# Fitting a nanobody to an acyl carrier protein

Picture an arginine on a surface loop, a positive charge in a neighborhood full of aspartates and glutamates. That residue marked our site on the target, an acyl carrier protein from an unclassified member of Candidatus Omnitrophota. The binder was a nanobody. Every structure and binding outcome you will meet here was computed, and none was measured.

Here is the target: MTPNSALAVRESSKIKSDVRKLVAQIAKMDAGKVRESASIRDDLGIDSLAAMEILASIEKRLGIVIDEAKAFDVVTVEDLLDLVTQCLKKKKRL

And here is the starting nanobody: QVQLVESGGGLVQVGGSLRLSCVVSGSIKRLGAMGWYRQAPGKRREMVADITSSGSTYYAGSVKGRFTISRDNAKKTSYLQMNNVKPEDTGVYYCRLIRREDYWGQGTQVTVSS

Predicted structure:
Amino acid sequence: MTPNSALAVRESSKIKSDVRKLVAQIAKMDAGKVRESASIRDDLGIDSLAAMEILASIEKRLGIVIDEAKAFDVVTVEDLLDLVTQCLKKKKRL
Amino acid sequence: QVQLVESGGGLVQVGGSLRLSCVVSGSIKRLGAMGWYRQAPGKRREMVADITSSGSTYYAGSVKGRFTISRDNAKKTSYLQMNNVKPEDTGVYYCRLIRREDYWGQGTQVTVSS
């Protein structure tokens, strides 16, 4: 097992980039516009149905389960990325 | 209860600099992302810059390289440093606290004159 701090940071950055691209894909926008500070609902115009689709796609692609209660607290893209990263760390421990 | 107060606006010459401040007051558990928007007469309000809780920054293409957003979480403050200003930078600048319920300041006027 390889992770040191620098490698773990690079892997986290790749995952965050992949999630941002997925959000852009489902929201039908340029990936460059999916900034981490953006409100998923208010800035990106992602409604509840699209948000659920994004969560399901993330779960499928990354093989994780996202706690619905924690998903409720997501406001920005950064919040989503942090939650996904948290879920991936939990999965690797299991 | 939560209020955002902008300051630092005013008249500035083309090519000059101006620093805007936004102080968040009131009881709030987590600040979240903060941003600066502007609205010129007859135009829609547009994003200028924003900054995540962790400090990552994003800029509109029209201000990239000239403006800098920063934050001081201890002071509950965001700053917009405006350098090399242009006439198209004229407008009312609003700070935003990005939460489930957005909070906005009342705005501060920036006027760039030649």
């Amino acid at each position: 097992m390889t992770p040191n701090s620098a490698l773990a940071v690079r892997e986290s950055s790749k995952i965050k980039s992949d999630v941002r691209k997925l959000v852009a894909q489902i929201a039908k926008m340029d990936a460059g516009k999916v900034r981490e500070s953006a409100s998923i609902r208010d800035d990106l115009g992602i409604d509840s149905l699209a948000a659920m689709e994004i969560l399901a796609s993330i779960e499928k692609r990354l093989g994780i389960v996202i706690d619905e209660a924690k998903a409720f607290d997501v406001v920005t893209v950064e919040d989503l990325l942090d939650l996904v990263t948290q879920c991936l760390k939990k999965k690797k421990r299991l | 209860q939560v209020q955002l107060v902008e300051s630092g606006g005013g008249l500035v010459q083309v090519g000059g600099s101006l620093r805007l401040s936004c102080v968040v007051s009131g009881s709030i558990k987590r600040l979240g992302a903060m941003g600066w928007y502007r609205q010129a007469p007859g135009k829609r309000r547009e994003m200028v810059a924003d900054i995540t809780s962790s400090g990552s920054t994003y800029y509109a293409g029209s201000v990239k390289g000239r403006f800098t957003i920063s934050r001081d979480n201890a002071k509950k403050t965001s700053y917009l440093q405006m350098n090399n200003v242009k006439p198209e930078d004229t407008g009312v600048y609003y700070c935003r606290l990005i939460r489930r319920e957005d909070y906005w300041g009342q705005g501060t006027q920036v006027t760039v004159s030649s």

Numbering runs sequentially along each chain, with no antibody scheme. Our arginine was target R35, on a loop continuing through E36, S37 and S39. Nearby helices supplied the acids D42, D43, E78, D79 and D82. Each candidate made a single replacement in the nanobody and was compared with the parent, meaning the best design up to that point.

## 1. D to E at position 50

With D to E at position 50, the binder was predicted to bind the target more readily. The aspartate, in CDR2, had formed a salt bridge with target R35 and a hydrogen bond with S37. Glutamate kept both, though it stopped packing against R35 and came near the like charge of target D43.

Elsewhere, binder R96 was no longer close to R35, and binder R100 lost its packing against target F72. The longer acid may have eased repulsion between R96 and R35. This candidate became the parent.

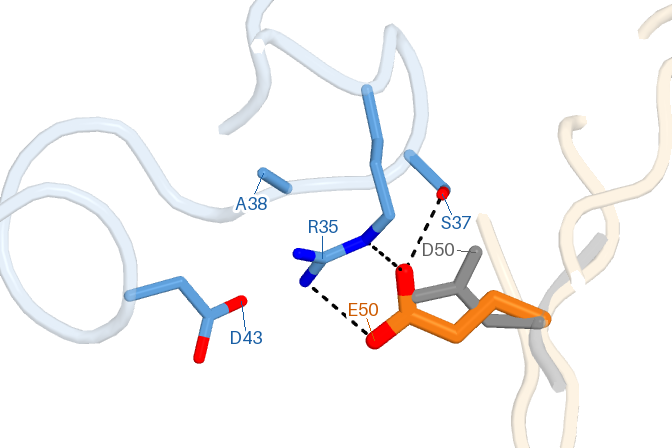
D to E at position 50 beside target R35, S37, A38 and D43, with the old side chain gray, the new one orange and target residues blue. Dashes in these pictures mark polar contacts in a single prediction; some don't hold up in repeat predictions, and the text doesn't count them.

## 2. S to A at position 54

The thing to know about S to A at position 54 is that it left the predicted interaction essentially alone. This CDR2 serine had hydrogen-bonded to target E78 through both its hydroxyl and its backbone. Alanine kept only the backbone bond, so the hydroxyl seemed dispensable. The parent stayed as it was.

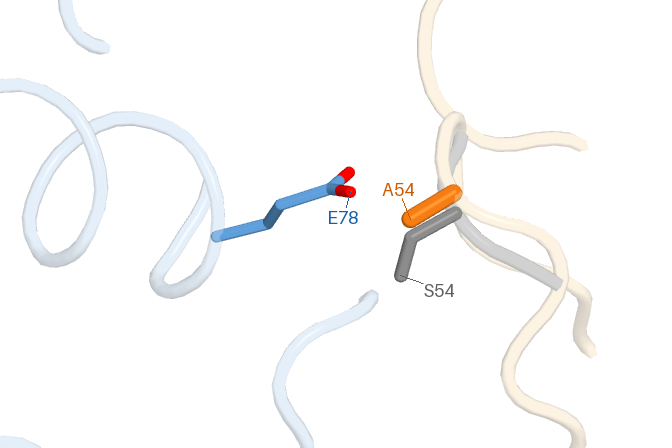
S to A at position 54, with target E78.

## 3. Y to G at position 58

For Y to G at position 58, predicted binding was much lower. The CDR2 tyrosine had lain against target R35 and E36 and hydrogen-bonded to the backbone of E36. Glycine, having no side chain, made no lasting contact. Losing the ring and its hydroxyl together probably explained the drop, and the tyrosine stayed.

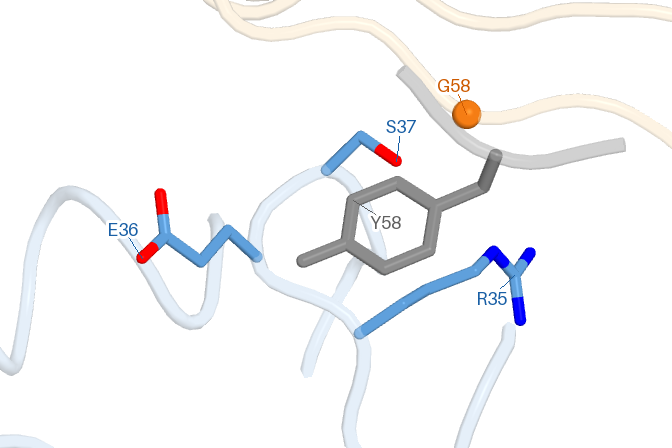
Y to G at position 58, with target R35, E36 and S37.

## 4. S to R at position 53

Given S to R at position 53, the binder was expected to bind more readily. The CDR2 serine had held target E78 through a backbone hydrogen bond. Arginine preserved that bond, packed against E78 and reached out to form salt bridges with D79 and D82. A long, positive side chain apparently suited this acidic helix. The new parent carried both E50 and R53.

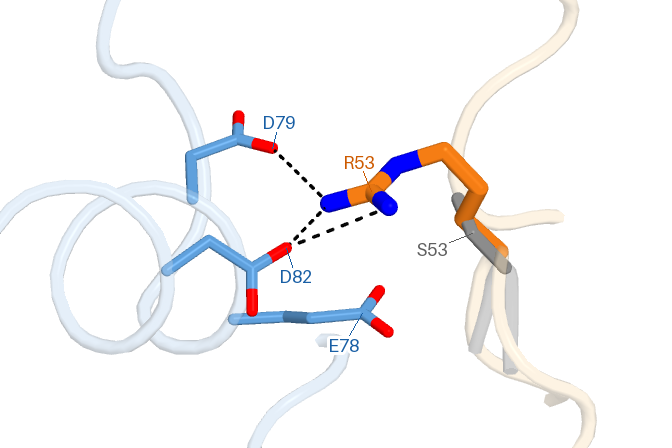
S to R at position 53, with target E78, D79 and D82.

## 5. R to A at position 53

What to know about R to A at position 53 is that it weakened the modelled interaction. The backbone bond to target E78 survived, but the packing on E78 and the salt bridges to D79 and D82 disappeared. Alanine and serine had now both fallen short of arginine, which pointed to the value of reaching those acids. We kept R53.

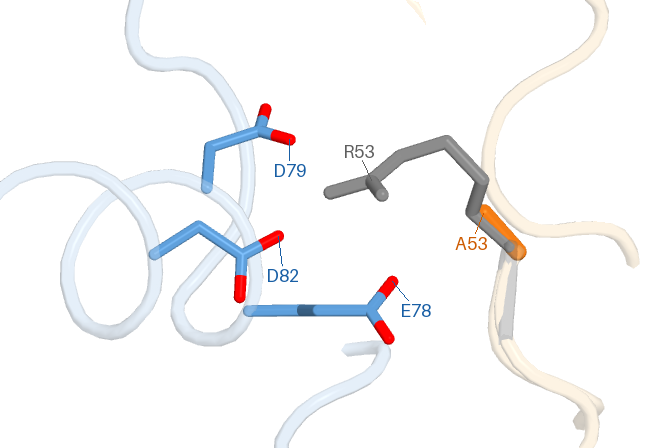
R to A at position 53, with target E78, D79 and D82.

## 6. E to D at position 101

For E to D at position 101, computed binding was about steady. This CDR3 glutamate had no consistent partner on the target, and the shorter aspartate only grazed target R41. Exchanging acids at the edge of the interface seemed to matter little, and the parent was retained.

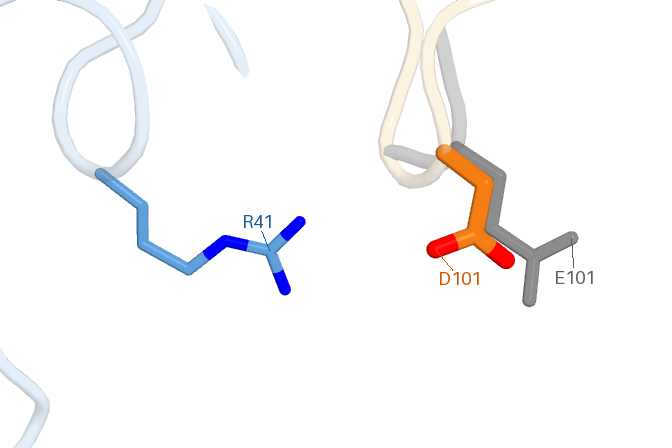
E to D at position 101, with target R41.

## 7. T to S at position 52

Carrying T to S at position 52, the binder was predicted to bind much as before. The CDR2 threonine had nestled against target E36, S37 and E78. Serine, a methyl group smaller, kept the first two but let go of E78. Meanwhile binder S56 gained a hydrogen bond to E36, and binder I98 came away from target S39. These changes may have roughly cancelled. Threonine remained in the parent.

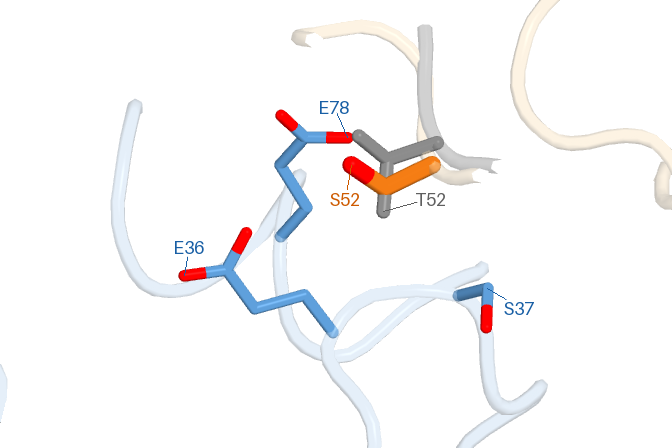
T to S at position 52, with target E36, S37 and E78.

## 8. R to K at position 53

The point about R to K at position 53 is that it left the predicted interaction about where it was. Lysine reproduced the backbone bond and packing at target E78, along with the salt bridges to D79 and D82. Across the residues tried here, the useful feature appeared to be a positive charge on a long arm. The parent kept its arginine.

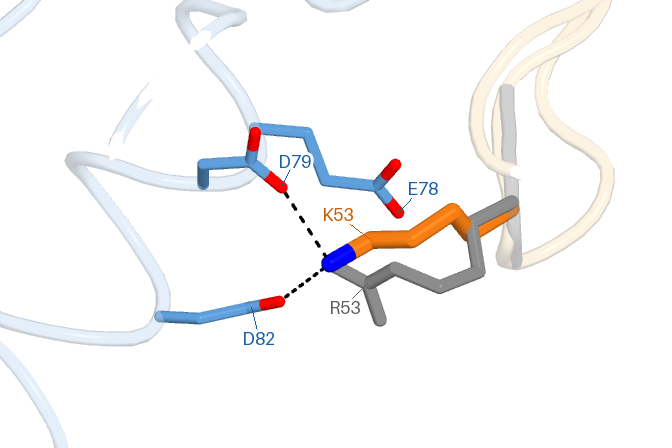
R to K at position 53, with target E78, D79 and D82.

## 9. A to E at position 33

For A to E at position 33, modelled binding was lower. The small CDR1 alanine had rested on target S37. Glutamate kept that contact, added packing against T76 and E78, and hydrogen-bonded to T76, while binder R100 picked up target V75.

So why the decline? The new carboxylate sat close to target E78 and D79, and repulsion probably outweighed the extra contacts. Alanine stayed.

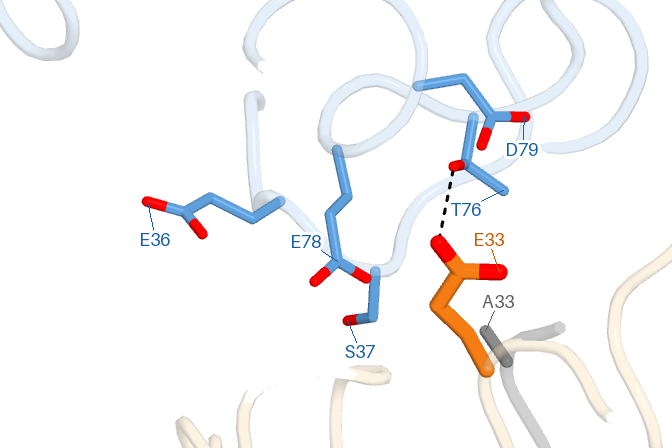
A to E at position 33, with target E36, S37, T76, E78 and D79.

## 10. Y to K at position 58

With Y to K at position 58, the binder was expected to bind far less readily. Lysine still lay against target R35, but it lost the tyrosine's packing on E36 and the hydrogen bond to that residue's backbone. A flexible, positive chain was evidently a poor substitute for an aromatic ring beside an arginine. The parent was unchanged.

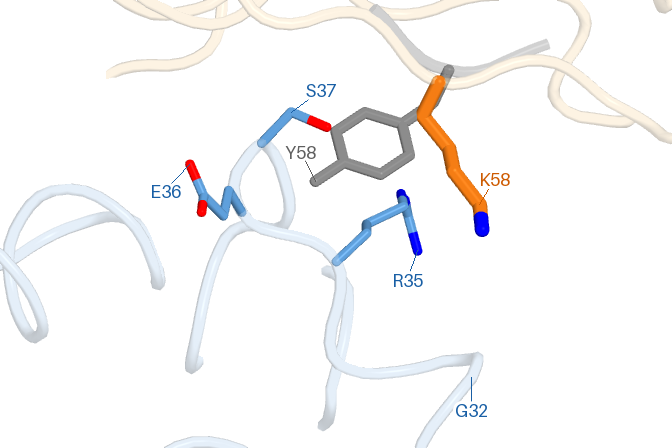
Y to K at position 58, with target G32, R35, E36 and S37.

## 11. R to Q at position 100

The thing to know about R to Q at position 100 is that it hardly altered the computed interaction. This CDR3 arginine had bonded to target R41 through its own backbone, hydrogen-bonded to the backbone of F72, and packed against F72. Glutamine kept those hydrogen bonds and leaned on V75 instead. The positive charge therefore seemed optional, though R100 stayed in the parent.

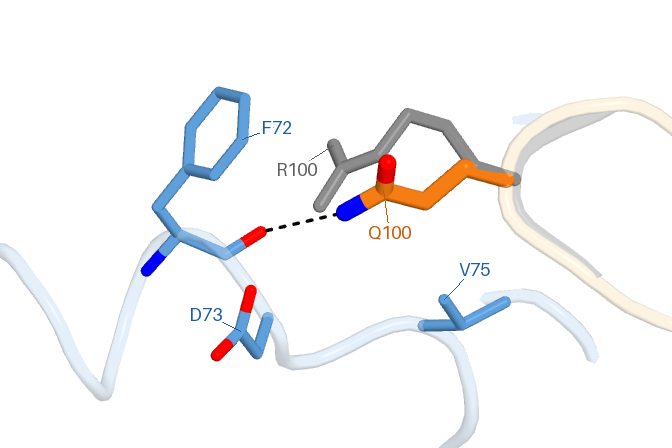
R to Q at position 100, with target F72, D73 and V75.

## 12. R to D at position 96

For R to D at position 96, predicted binding was far lower. The CDR3 arginine had formed a salt bridge with target D43. With aspartate, the complex could not be modelled with confidence, so there were no new contacts to trust. Reversing the charge presumably turned an attraction into a repulsion. We kept R96.

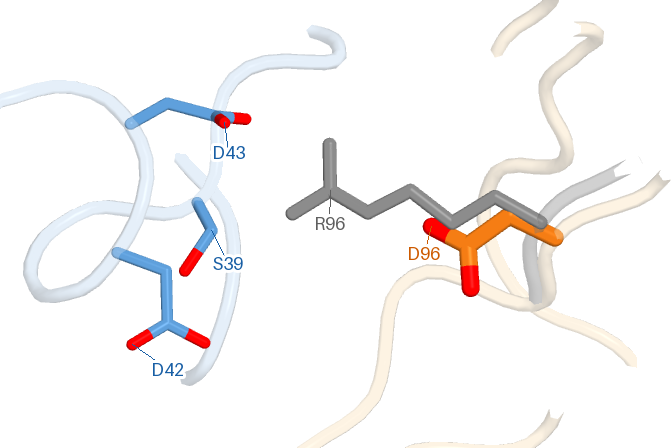
R to D at position 96, with target S39, D42 and D43.

## 13. E to A at position 50

After E to A at position 50, the binder was predicted to bind much less readily. Glutamate had supplied the salt bridge to target R35 and the hydrogen bond to S37. Alanine could offer neither, and no reliable binding arrangement emerged. Since aspartate and glutamate had both made these bonds, an acid here looked like an anchor. E50 stayed.

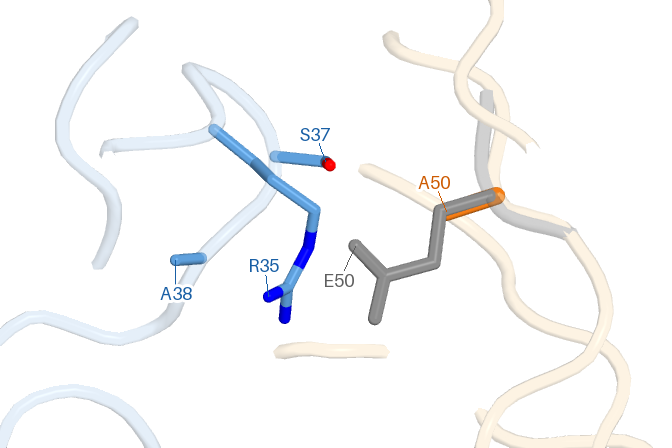
E to A at position 50, laid onto the parent's pose, with target R35, S37 and A38.

## 14. Y to R at position 58

What to know about Y to R at position 58 is that it greatly weakened the modelled interaction. Like lysine, arginine touched target R35 but gave up the tyrosine's packing and hydrogen bond at E36. It also brought its positive charge close to that of R35, which probably added a penalty. The parent kept tyrosine.

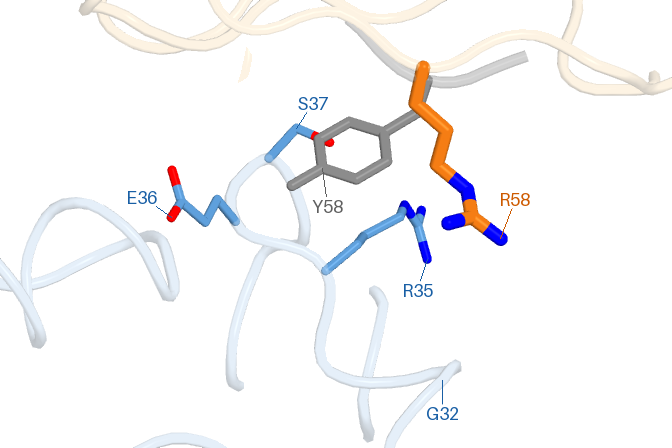
Y to R at position 58, with target G32, R35, E36 and S37.

## 15. T to K at position 52

For T to K at position 52, computed binding was much lower. Lysine retained the threonine's packing against target E36, S37 and E78, and even added a salt bridge to E36. The contacts alone did not explain the loss. Because serine had been tolerated, one reasonable guess was that this spot had room only for a small side chain. T52 remained.

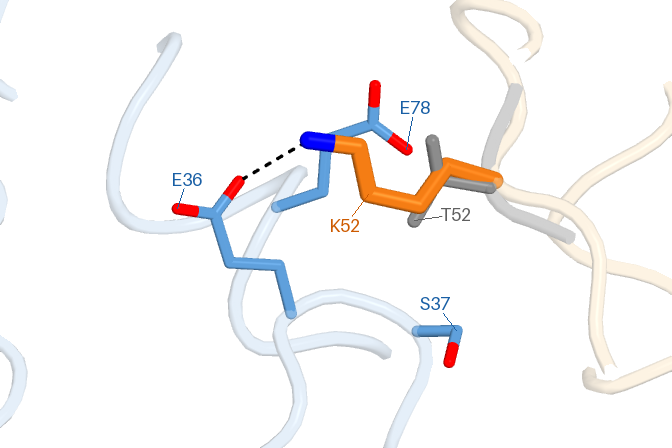
T to K at position 52, with target E36, S37 and E78.

## 16. R to I at position 96

With R to I at position 96, the binder was expected to bind far less readily. Isoleucine could not replace the salt bridge to target D43, and the complex again had no dependable predicted arrangement. This time no negative charge had been introduced, so losing the arginine appeared to be damaging in itself. The parent stood.

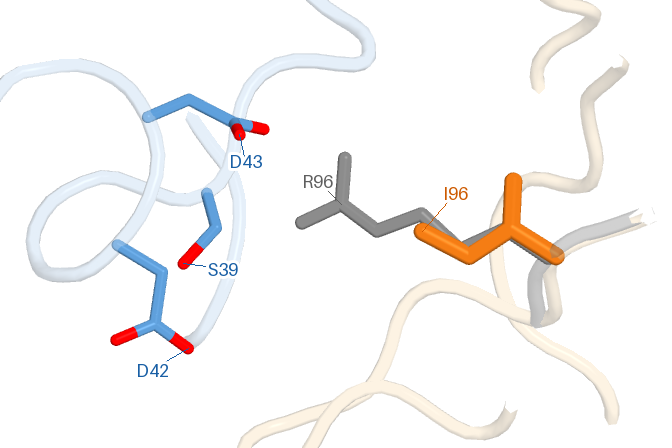
R to I at position 96, laid onto the parent's pose, with target S39, D42 and D43.

## 17. R to E at position 99

The point about R to E at position 99 is that it strengthened the predicted interaction. Both the arginine and the glutamate merely brushed target V75, so direct contacts did not account for the gain. An effect on the shape or charge balance of CDR3 was possible, but untested. This candidate became the parent, with E99 joining E50 and R53.

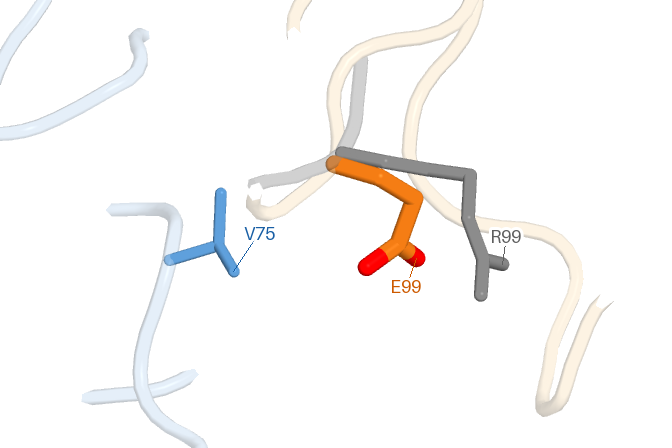
R to E at position 99, with target V75.

## 18. Y to N at position 58

For Y to N at position 58, modelled binding was lower. Asparagine kept the packing against target R35 but lost the tyrosine's hydrogen bond to the E36 backbone, as every replacement here had.

Other contacts shifted too. Binder T52 gained a hydrogen bond to target E78, while binder R96 came near the like charge of R35. Binder A33 left target S37, and binder R53 lost its packing and a salt bridge at E78. Tyrosine may thus have helped to seat the wider interface, and it stayed.

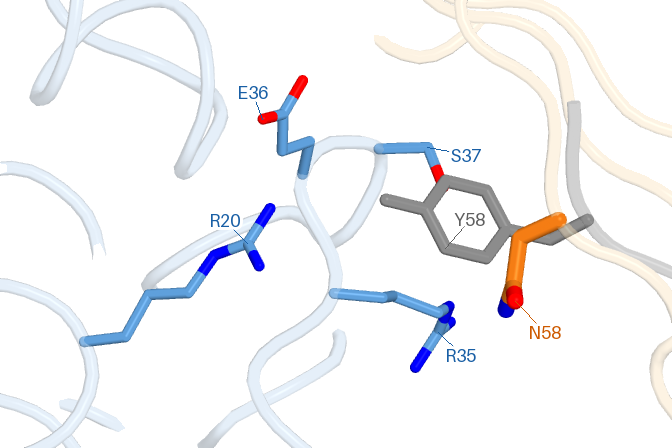
Y to N at position 58, with target R20, R35, E36 and S37.

## 19. I to R at position 98

Given I to R at position 98, the binder was predicted to bind much less readily. The CDR3 isoleucine had simply packed against target S39. Arginine touched S37, S39 and T76, hydrogen-bonded to the S37 backbone and formed a salt bridge with D43. However, it also approached the positive charge of target R35, and binder R100 lost its backbone bond to target R41. Repulsion and crowding probably cost more than the new bonds returned, and I98 stayed.

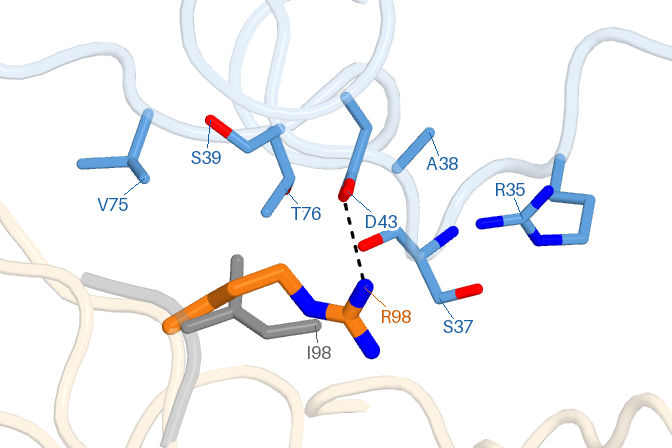
I to R at position 98, with target R35, S37, A38, S39, D43, V75 and T76.

## What this target wanted

The best design was candidate 17, which combined D to E at position 50, S to R at position 53 and R to E at position 99. It was predicted to bind far better than the starting nanobody, with a confidently modelled interface.

Here is its sequence: QVQLVESGGGLVQVGGSLRLSCVVSGSIKRLGAMGWYRQAPGKRREMVAEITRSGSTYYAGSVKGRFTISRDNAKKTSYLQMNNVKPEDTGVYYCRLIEREDYWGQGTQVTVSS

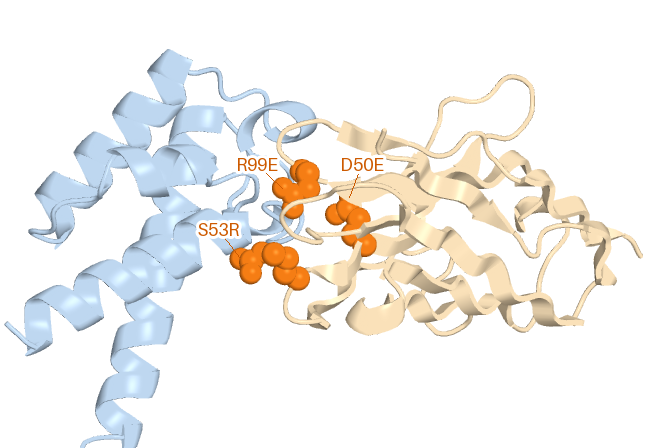
The final complex, with the target pale blue, the binder pale orange and the side chains that differ from the start as orange spheres.

The predictions favored a binder built around three positions. Position 50 needed an acid, preferably glutamate, facing target R35 and S37. Position 58 needed tyrosine, lying against R35 and bonding to the E36 backbone. Position 96 needed its arginine, paired with target D43.

Around that core, they favored arginine or lysine at position 53, reaching target D79 and D82, a small threonine or serine at 52, alanine at 33 and isoleucine at 98. Glutamate was preferred to arginine at 99, for reasons that remained unclear. Positions 54, 100 and 101 each tolerated the one replacement tried.

What the predictions argued against was removing the core side chains, adding an acid beside target E78 and D79, placing a further positive charge near R35, or putting a long lysine at position 52. Extra contacts alone were not enough: the favored side chains suited both the local charge and, apparently, the available space.